Client: The target is glutamate synthase [NADPH] large chain, possibly a single domain of it: MAEEPIVALVGPYQVDLVAGTPYLYCRCGRSQQQPFCDGSHQGTSFEPMSFTVDYSGTFNICGCKQTDDQPFCDGSHLLL

The starting antibody Fv is: VH: QVQLQQSGPELEKPGASVKISCKASGYTFTKRAINWVKQSHGKSLEWIGLIFPRRDKSSYNQKFRGKATLTVDKSSSTAYMDLLSLTSEDSAVYFCARNGKSSPGFAYWGSGTPVTVSS VL: DIELTQSPAIMSASPGEKVTMTCSASSSSWFIHWYQQKSGTSPKRWIYDTSRLSSGVPGRFSGSGSGNSYSLTISSVEAEDDATYYCQQLGGEEMTFGSGTKVEIK

Modelled complex:
């Protein structure tokens, strides 16, 4: 059976990001440092996602882990 | 480039149903949700719900449960909204809308479909 | 249910005046987006993520706010700014639009 991510938050995490800086998004939902990877994916079928942003500012990062637009919130939490 | 082309105006009788279409072009249809918005005469904007085409799953504003049904046809890149059991309160302009790429909020809107329910 | 209250409902301004309108949420918001709508047309996304201007939006527009209170400011209004402005937010259970602020330019 396919392993499913844990819903970390029903909604986005609002985080300040710096343009060009690489970040590591938690896809499994297990991280204690959401929305970012802390290594908790080890032993699961999930891998974290590396990403950057084009401008510095506050971003809405998916907490439910269901988005079609990883790592950004797209409203998928509304399906829960 | 991104376009949402809506079907034309509808005139219906109370108790009838109507199906409104929103044909998407200029992007990969299955990657973005289509939202639906009602605008009654005199200005209110009301979010009706959204549909995620890849998953064929919808979420509705509680106010519109039982009134609106959202569907998609992936092969034609078209989203549909059915309005059921029409009353005069359903007379409005209905919009489809999509979030921006990598930016939130409805960056793209259809031109709107007027629905008039006459007695 | 999250409610968005916009104030004032209607305002008048002369060209060159500074105007500010507000959007108050009944509970903490993730972000507020703003839309401009002219009579007979579809809304246009104007400001997103509280303060970011959409492409083509003049620099006289700005957005600010946090938590439960947000504002849209036009530093020096022009005739083309005659429109209704709506705020919007995404909540945990639904999206909500504000009631709108109609700006009339004399």
């Amino acid at each position: 059976m396919a392993e499913e991510p844990i819903v970390a938050l029903v909604g986005p995490y609002q985080v300040d990001l710096v343009a060009g800086t690489p970040y590591l998004y938690c896809r499994c939902g297990r991280s204690q440092q959401q929305p970012f990877c802390d290594g908790s994916h080890q032993g699961t079928s999930f891998e974290p996602m590396s990403f950057t942003v084009d401008y510095s500012g506050t971003f809405n990062i998916c907490g439910c882990k269901q988005t079609d637009d990883q790592p950004f919130c797209d409203g998928s939490h509304l399906l829960l | 480039q991104v376009q949402l082309q809506q079907s034309g105006p509808e005139l219906e009788k109370p108790g009838a149903s109507v199906k409104i279409s929103c044909k998407a072009s200029g992007y990969t249809f299955t990657k973005r949700a289509i939202n639906w918005v009602k605008q009654s005469h005199g200005k209110s904007l009301e979010w009706i719900g959204l549909i995620f085409p890849r998953r064929d799953k919808s979420s509705y504003n509680q106010k519109f449960r039982g009134k609106a049904t959202l569907t998609v046809d992936k092969s034609s890149s078209t989203a549909y909204m059915d309005l059921l059991s029409l009353t005069s309160e359903d007379s409005a302009v209905y919009f489809c809308a999509r979030n921006g790429k990598s930016s939130p909020g409805f960056a793209y809107w259809g031109s709107g479909t007027p629905v008039t329910v006459s007695s | 249910d999250i409610e968005l209250t916009q104030s004032p409902a209607i305002m008048s301004a002369s060209p060159g005046e500074k105007v500010t309108m507000t959007c108050s949420a009944s509970s903490s918001s993730w972000f507020i987006h703003w839309y401009q709508q002219k009579s007979g047309t579809s809304p246009k996304r104007w400001i997103y993520d509280t303060s970011r201007l959409s492409s083509g939006v003049p620099g006289r527009f700005s957005g600010s706010g946090s938590g439960n209170s947000y504002s849209l400011t036009i530093s020096s209004v022009e005739a083309e700014d005659d429109a209704t402005y709506y705020c919007q937010q995404l909540g945990g259970e639904e999206m909500t639009f504000g009631s709108g602020t109609k700006v009339e330019i004399k």

Consultant: All the structures and binding effects we discuss are computed, and none is measured.

Client: Numbering sequentially along the heavy (H:) and light (L:) chains, what is the expected outcome of H:Lys57Asp/L:Leu90Ile?

Consultant: Diminished binding is predicted. In the parent sequence, H:Lys57 in CDR-H2 packs on target Leu79, and L:Leu90 in CDR-L3 lies against target His77 and Leu78, all in one short helix. Aspartate lacks lysine's long hydrocarbon stem, and isoleucine branches closer to the backbone than leucine. Either could spoil the fit, but the mutant cannot be placed reliably on the target.

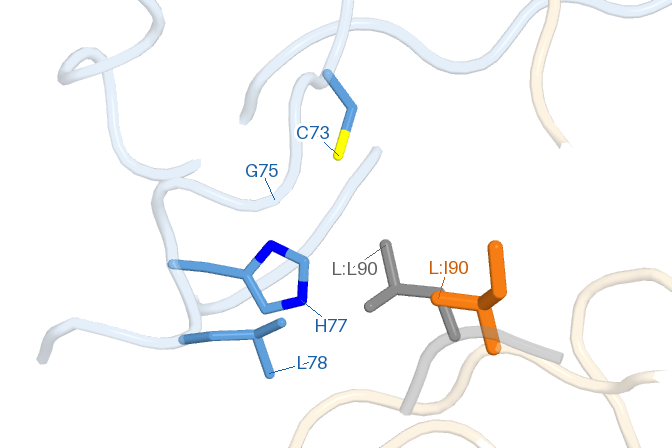
L:Leu90Ile near target Gly75, His77 and Leu78, with the old side chain gray, the new one orange and target residues blue. In every panel, a dashed line is a polar contact in that particular model; only those that persist from model to model count as bonds in the text.

Client: Which is predicted to bind more strongly, H:Leu50Tyr/L:Ser29Gln or the parent sequence?

Consultant: The parent sequence, by a wide predicted margin. H:Leu50 in CDR-H2 rests on target Leu78, while L:Ser29 in CDR-L1 has no steady contact. The mutant has no trustworthy pose. I suspect the bulky tyrosine crowds a snug leucine pairing, though the two substitutions are not separated.

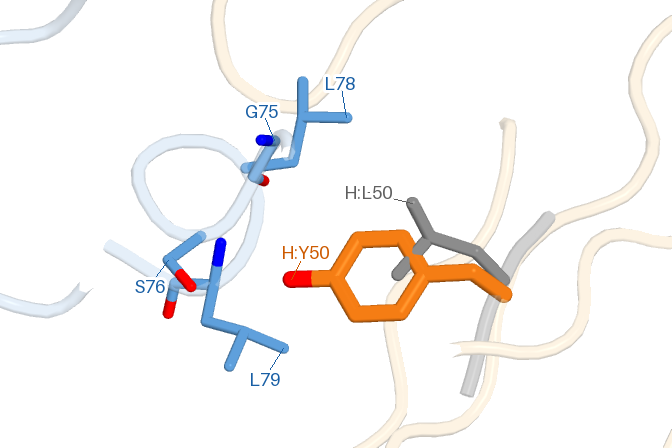
H:Leu50Tyr, laid onto the parent's pose, near target Ser76, Leu78 and Leu79.

Client: Is H:Lys57Leu/H:Ser58His bad news for predicted binding?

Consultant: Yes, the prediction is much worse. H:Lys57 packs on target Leu79 and H:Ser58 only grazes it, whereas the mutant's position is uncertain. Leucine keeps hydrocarbon at position 57 but gives up reach and charge, and histidine adds bulk next door. Either may be responsible.

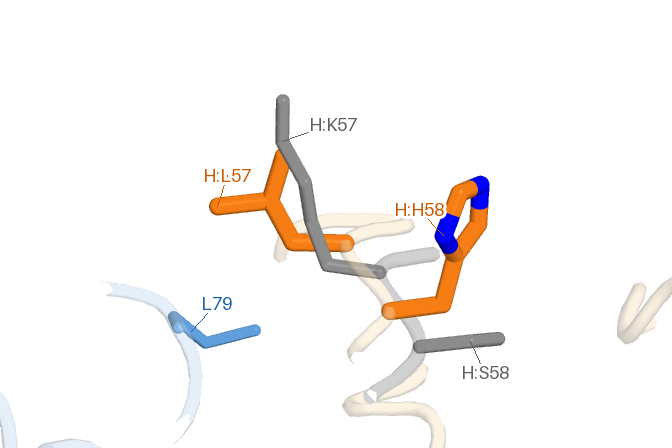
H:Lys57Leu/H:Ser58His beside target Leu79.

Client: What should I expect from H:Lys31Arg?

Consultant: Binding is expected to be about unchanged, so the parent sequence stays. Both side chains at this CDR-H1 position merely brush target Asp68, and the positive charge is preserved. Elsewhere, L:Phe31 stops packing on target Asn60, at no evident cost.

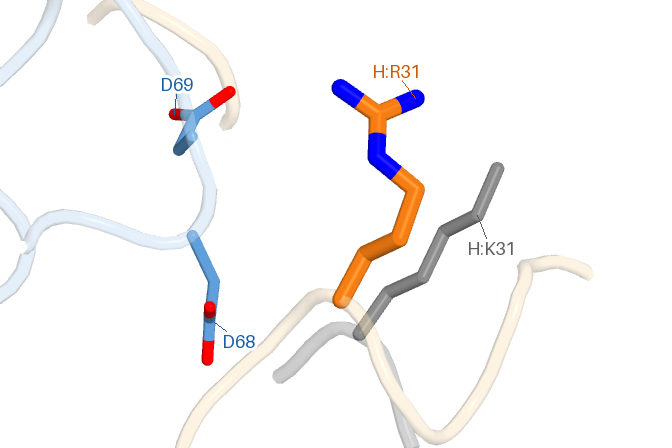
H:Lys31Arg near target Asp68 and Asp69.

Client: How does H:Phe52Leu rank against the parent sequence?

Consultant: It is predicted to bind far more weakly. H:Phe52 in CDR-H2 covers target Asp74, Gly75, Ser76 and Leu79, where a loop runs into the helix. With leucine, no dependable pose emerges. This substitution stands alone, so hydrophobicity is apparently not enough here. A broad, flat ring probably suits the backbone exposed around the glycine.

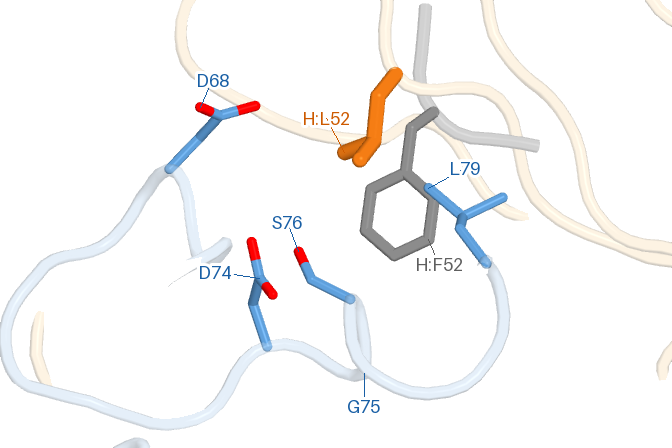
H:Phe52Leu with target Asp74, Gly75, Ser76 and Leu79.

Client: Is H:Phe52Leu/L:Arg52Lys expected to hurt binding?

Consultant: Yes, severely in the prediction. Besides losing the ring, it shortens L:Arg52 in CDR-L2, which packs on target Tyr55. The pose is again unresolved. H:Phe52Leu alone produces a drop of this kind, so we learn only that lysine does not rescue it.

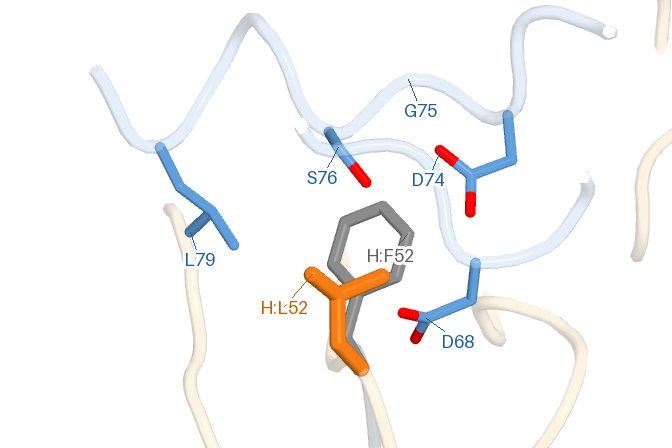
H:Phe52Leu in the double mutant, near target Asp74, Gly75, Ser76 and Leu79.

Client: What is the likely effect of H:Pro104Thr?

Consultant: Binding is predicted to improve, and this mutant becomes the parent sequence. H:Pro104 in CDR-H3 only skims target Asn60, threonine has no steady contact, and L:Phe31 stops packing on target Gln14. The contacts do not explain the gain. Removing proline's backbone constraint may let the loop settle more comfortably.

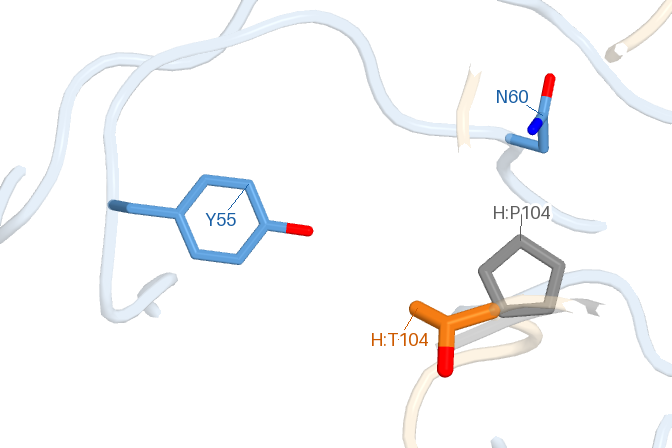
H:Pro104Thr near target Tyr55 and Asn60.

Client: Which is expected to be stronger, L:Arg52Tyr or the new parent sequence?

Consultant: The parent sequence is predicted to be stronger. Arginine packs on target Tyr55, whereas tyrosine hydrogen-bonds to the backbone of target Thr58. H:Ser102 gains a hydrogen bond to the target's Asn60 backbone, and L:Phe31 returns to target Gln14. However, L:Trp30 loses its backbone hydrogen bond to target Gln14 and its packing on His77. The new contacts seem a poor exchange for those lost.

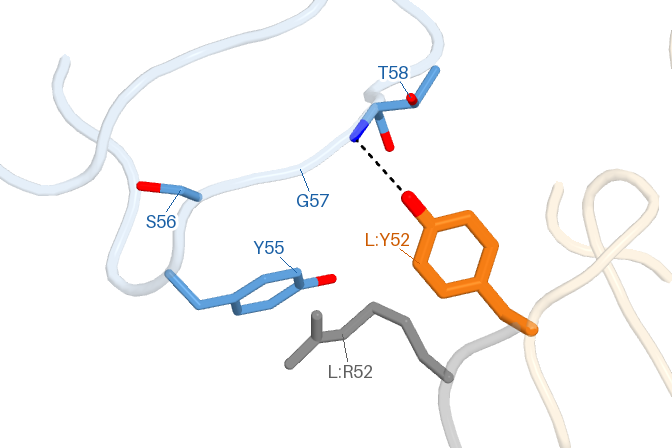
L:Arg52Tyr near target Tyr55 and Thr58.

Client: Is L:Gly92Ile/L:Glu93Thr bad for predicted binding?

Consultant: No, it is predicted to help, and both substitutions are carried forward. Before and after, these CDR-L3 residues make only glancing contact, position 92 with target Val10, His77 and Leu78, and position 93 with Leu78. The changes lie elsewhere: H:Thr104 packs on target Cys73, L:Trp30 packs on Gln14 and L:Arg52 hydrogen-bonds to Tyr55, while H:Phe52 loses Asp74. A stiffer loop might help, as might removing a negative charge near an acidic target, but neither substitution can be credited alone.

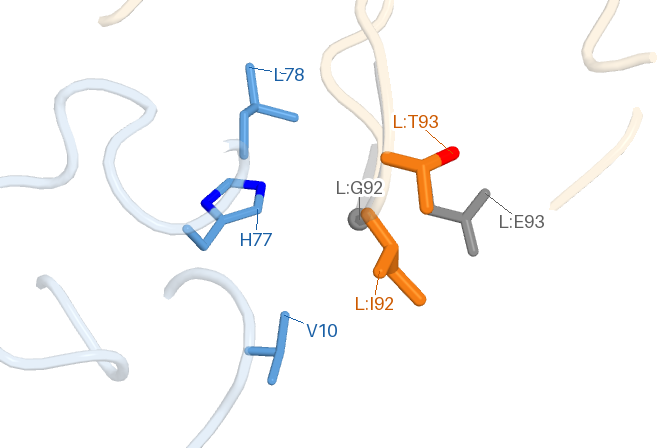
L:Gly92Ile/L:Glu93Thr near target Val10, His77 and Leu78.

Client: What outcome is expected for H:Gly100His/L:Ile92Gln?

Consultant: Predicted binding is about the same, so neither is kept. H:100 in CDR-H3 has no steady contact either way, and glutamine skims the same target residues as isoleucine. H:Phe52 regains target Asp74, while hydrogen bonds from H:Asn99 to the Asp74 backbone and from L:Arg52 to Tyr55 disappear. L:92 does not seem to require a hydrophobic side chain.

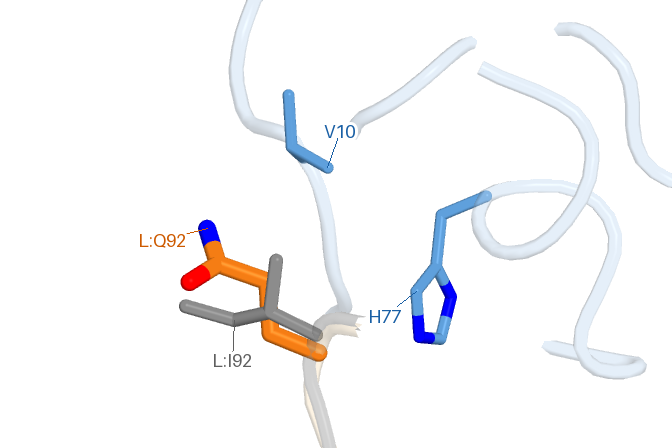
L:Ile92Gln near target Val10 and His77.

Client: How does H:Lys31Asp/H:Ser102Gly compare with the parent sequence?

Consultant: They look equivalent in the prediction, and the parent sequence stays. H:31 still just brushes target Asp68 despite the reversed charge. In CDR-H3, glycine gives up serine's packing on target Phe72 but keeps the backbone hydrogen bond to Asp69. Both original side chains appear dispensable, unless their effects cancel.

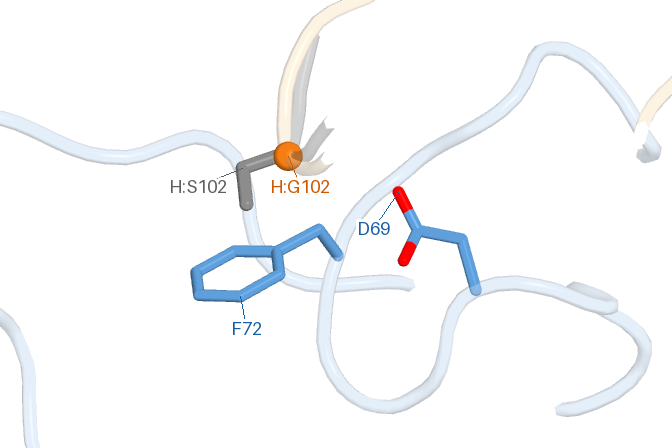
H:Ser102Gly beside target Asp69 and Phe72.

Client: Is H:Gly100Pro/L:Ile92Tyr a setback?

Consultant: No, it is predicted to be neither better nor worse, and it is not adopted. Proline comes into light contact with target Asp69, and tyrosine grazes Val10, His77 and Leu78 as isoleucine does. H:Phe52 picks up target Asp74 and L:Leu90 picks up Gly75, but the H:Asn99 and L:Arg52 hydrogen bonds are lost again. Both substituted positions look tolerant, probably because neither presses on the target.

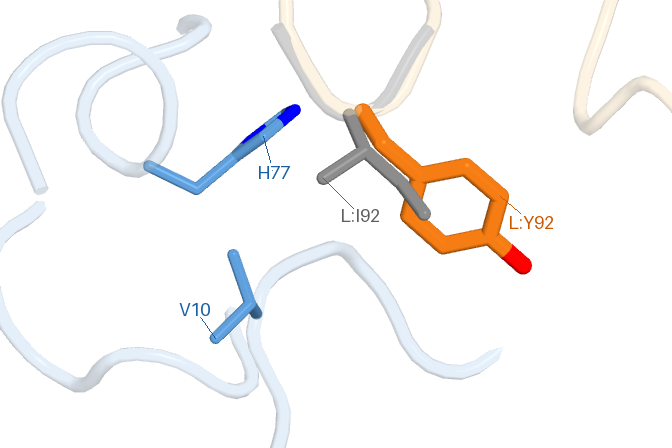
L:Ile92Tyr near target Val10 and His77.

Client: What do you expect of H:Arg32Asn/L:Leu90His?

Consultant: Greatly diminished binding is predicted. H:Arg32 in CDR-H1 forms a salt bridge with target Asp69, while the shorter, neutral asparagine makes no steady contact. Histidine at L:90 packs on target His77 and hydrogen-bonds to it, but abandons Leu78. H:Asn99 also loses its hydrogen bond, although H:Phe52 gains target Asp74 and L:Phe31 gains Gln14. The missing charge pair and missing leucine packing are both plausible causes.

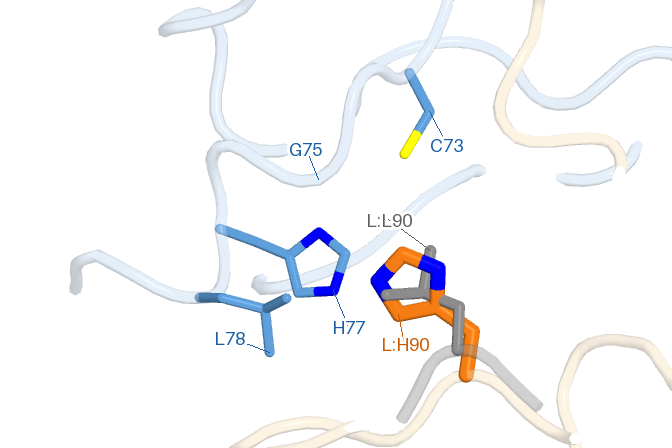
L:Leu90His near target Gly75, His77 and Leu78.

Client: Which ranks higher, H:Ser102Gly/L:Ser29Val or the parent sequence?

Consultant: The mutant appears stronger in the prediction and becomes the parent sequence. Glycine again keeps the backbone hydrogen bond to target Asp69 and loses Phe72. L:29 has no steady contact as serine or valine, and L:Arg52 loses its hydrogen bond to target Tyr55, so contacts do not account for the gain. Valine might steady the loop bearing L:Trp30. Yet the earlier glycine mutant also carried H:Lys31Asp, which could have masked a benefit, so the credit remains open.

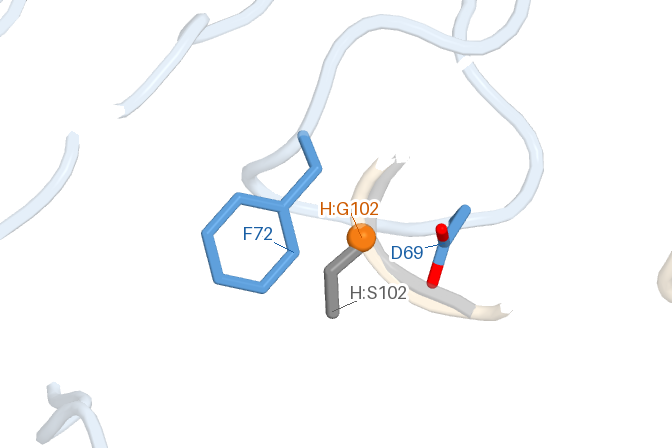
H:Ser102Gly, here paired with L:Ser29Val, near target Asp69 and Phe72.

Client: Is H:Ser58Ala/H:Gly102Lys bad news?

Consultant: Yes, binding is predicted to weaken, so the parent sequence stands. Alanine grazes target Leu79 as serine does. Lysine keeps the backbone bond to target Asp69 and packs on Phe72. H:Arg54 gains packing on target Asp68, H:Ser103 a backbone hydrogen bond with Cys73, and L:Asp49 a hydrogen bond to Asn60. Against that, H:Arg32 stops packing on target Asp69, and H:Thr104 leaves Cys73 and Asp74. The long lysine may shift CDR-H3 unfavorably, though the alanine could contribute.

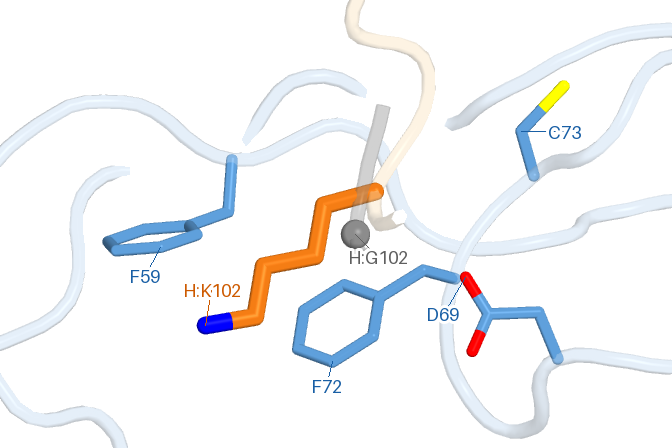
H:Gly102Lys near target Asp69, Phe72 and Cys73.

Client: Which design is best overall?

Consultant: The one carrying H:Ser102Gly/H:Pro104Thr/L:Ser29Val/L:Gly92Ile/L:Glu93Thr. It is predicted to bind far better than the start, with a confidently modelled interface.

Its sequence is: VH: QVQLQQSGPELEKPGASVKISCKASGYTFTKRAINWVKQSHGKSLEWIGLIFPRRDKSSYNQKFRGKATLTVDKSSSTAYMDLLSLTSEDSAVYFCARNGKGSTGFAYWGSGTPVTVSS VL: DIELTQSPAIMSASPGEKVTMTCSASSSVWFIHWYQQKSGTSPKRWIYDTSRLSSGVPGRFSGSGSGNSYSLTISSVEAEDDATYYCQQLGITEMTFGSGTKVEIK

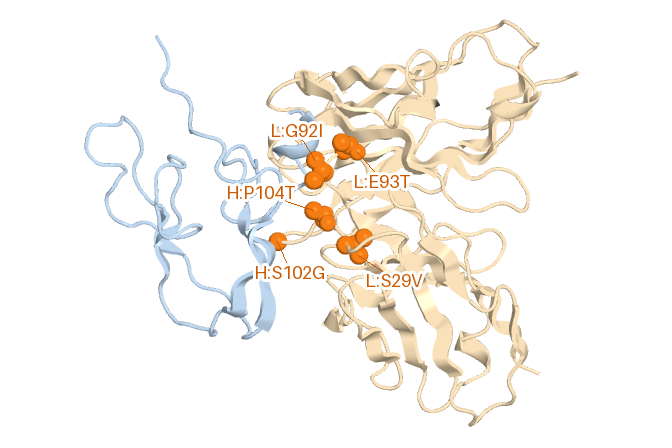
The final complex, with the target pale blue, the binder pale orange and side chains that differ from the start as orange spheres.

Client: What does this target want from a binder?

Consultant: The predictions favor close packing around the target's short helix. The clearest requirement is the ring of H:Phe52 over target Asp74 to Ser76 and Leu79. H:Trp47, H:Leu50, H:Ser59 and L:Leu90 surround target Leu78, the long H:Lys57 lies on Leu79, and L:Trp30 and the L:Gly91 backbone engage His77.

They also favor positive charge facing the target's acidic loop, with H:Arg32 on Asp69 and H:Arg54 and H:Arg55 on Asp68, although the latter arginines are never varied. At target Tyr55, L:Arg52 does better than tyrosine.

The predicted gains come from positions around this core: threonine at H:104, glycine at H:102 together with valine at L:29, and isoleucine with threonine at L:92 and L:93. H:31, H:100 and L:92 appear to accept varied chemistry.

Avoid leucine at H:52 and tyrosine at L:52. Be wary of reshaping H:50 or L:90, shortening H:32 or H:57, or putting a long side chain at H:102, though that evidence comes from paired substitutions. A new hydrogen bond is not expected to help if it costs the established packing.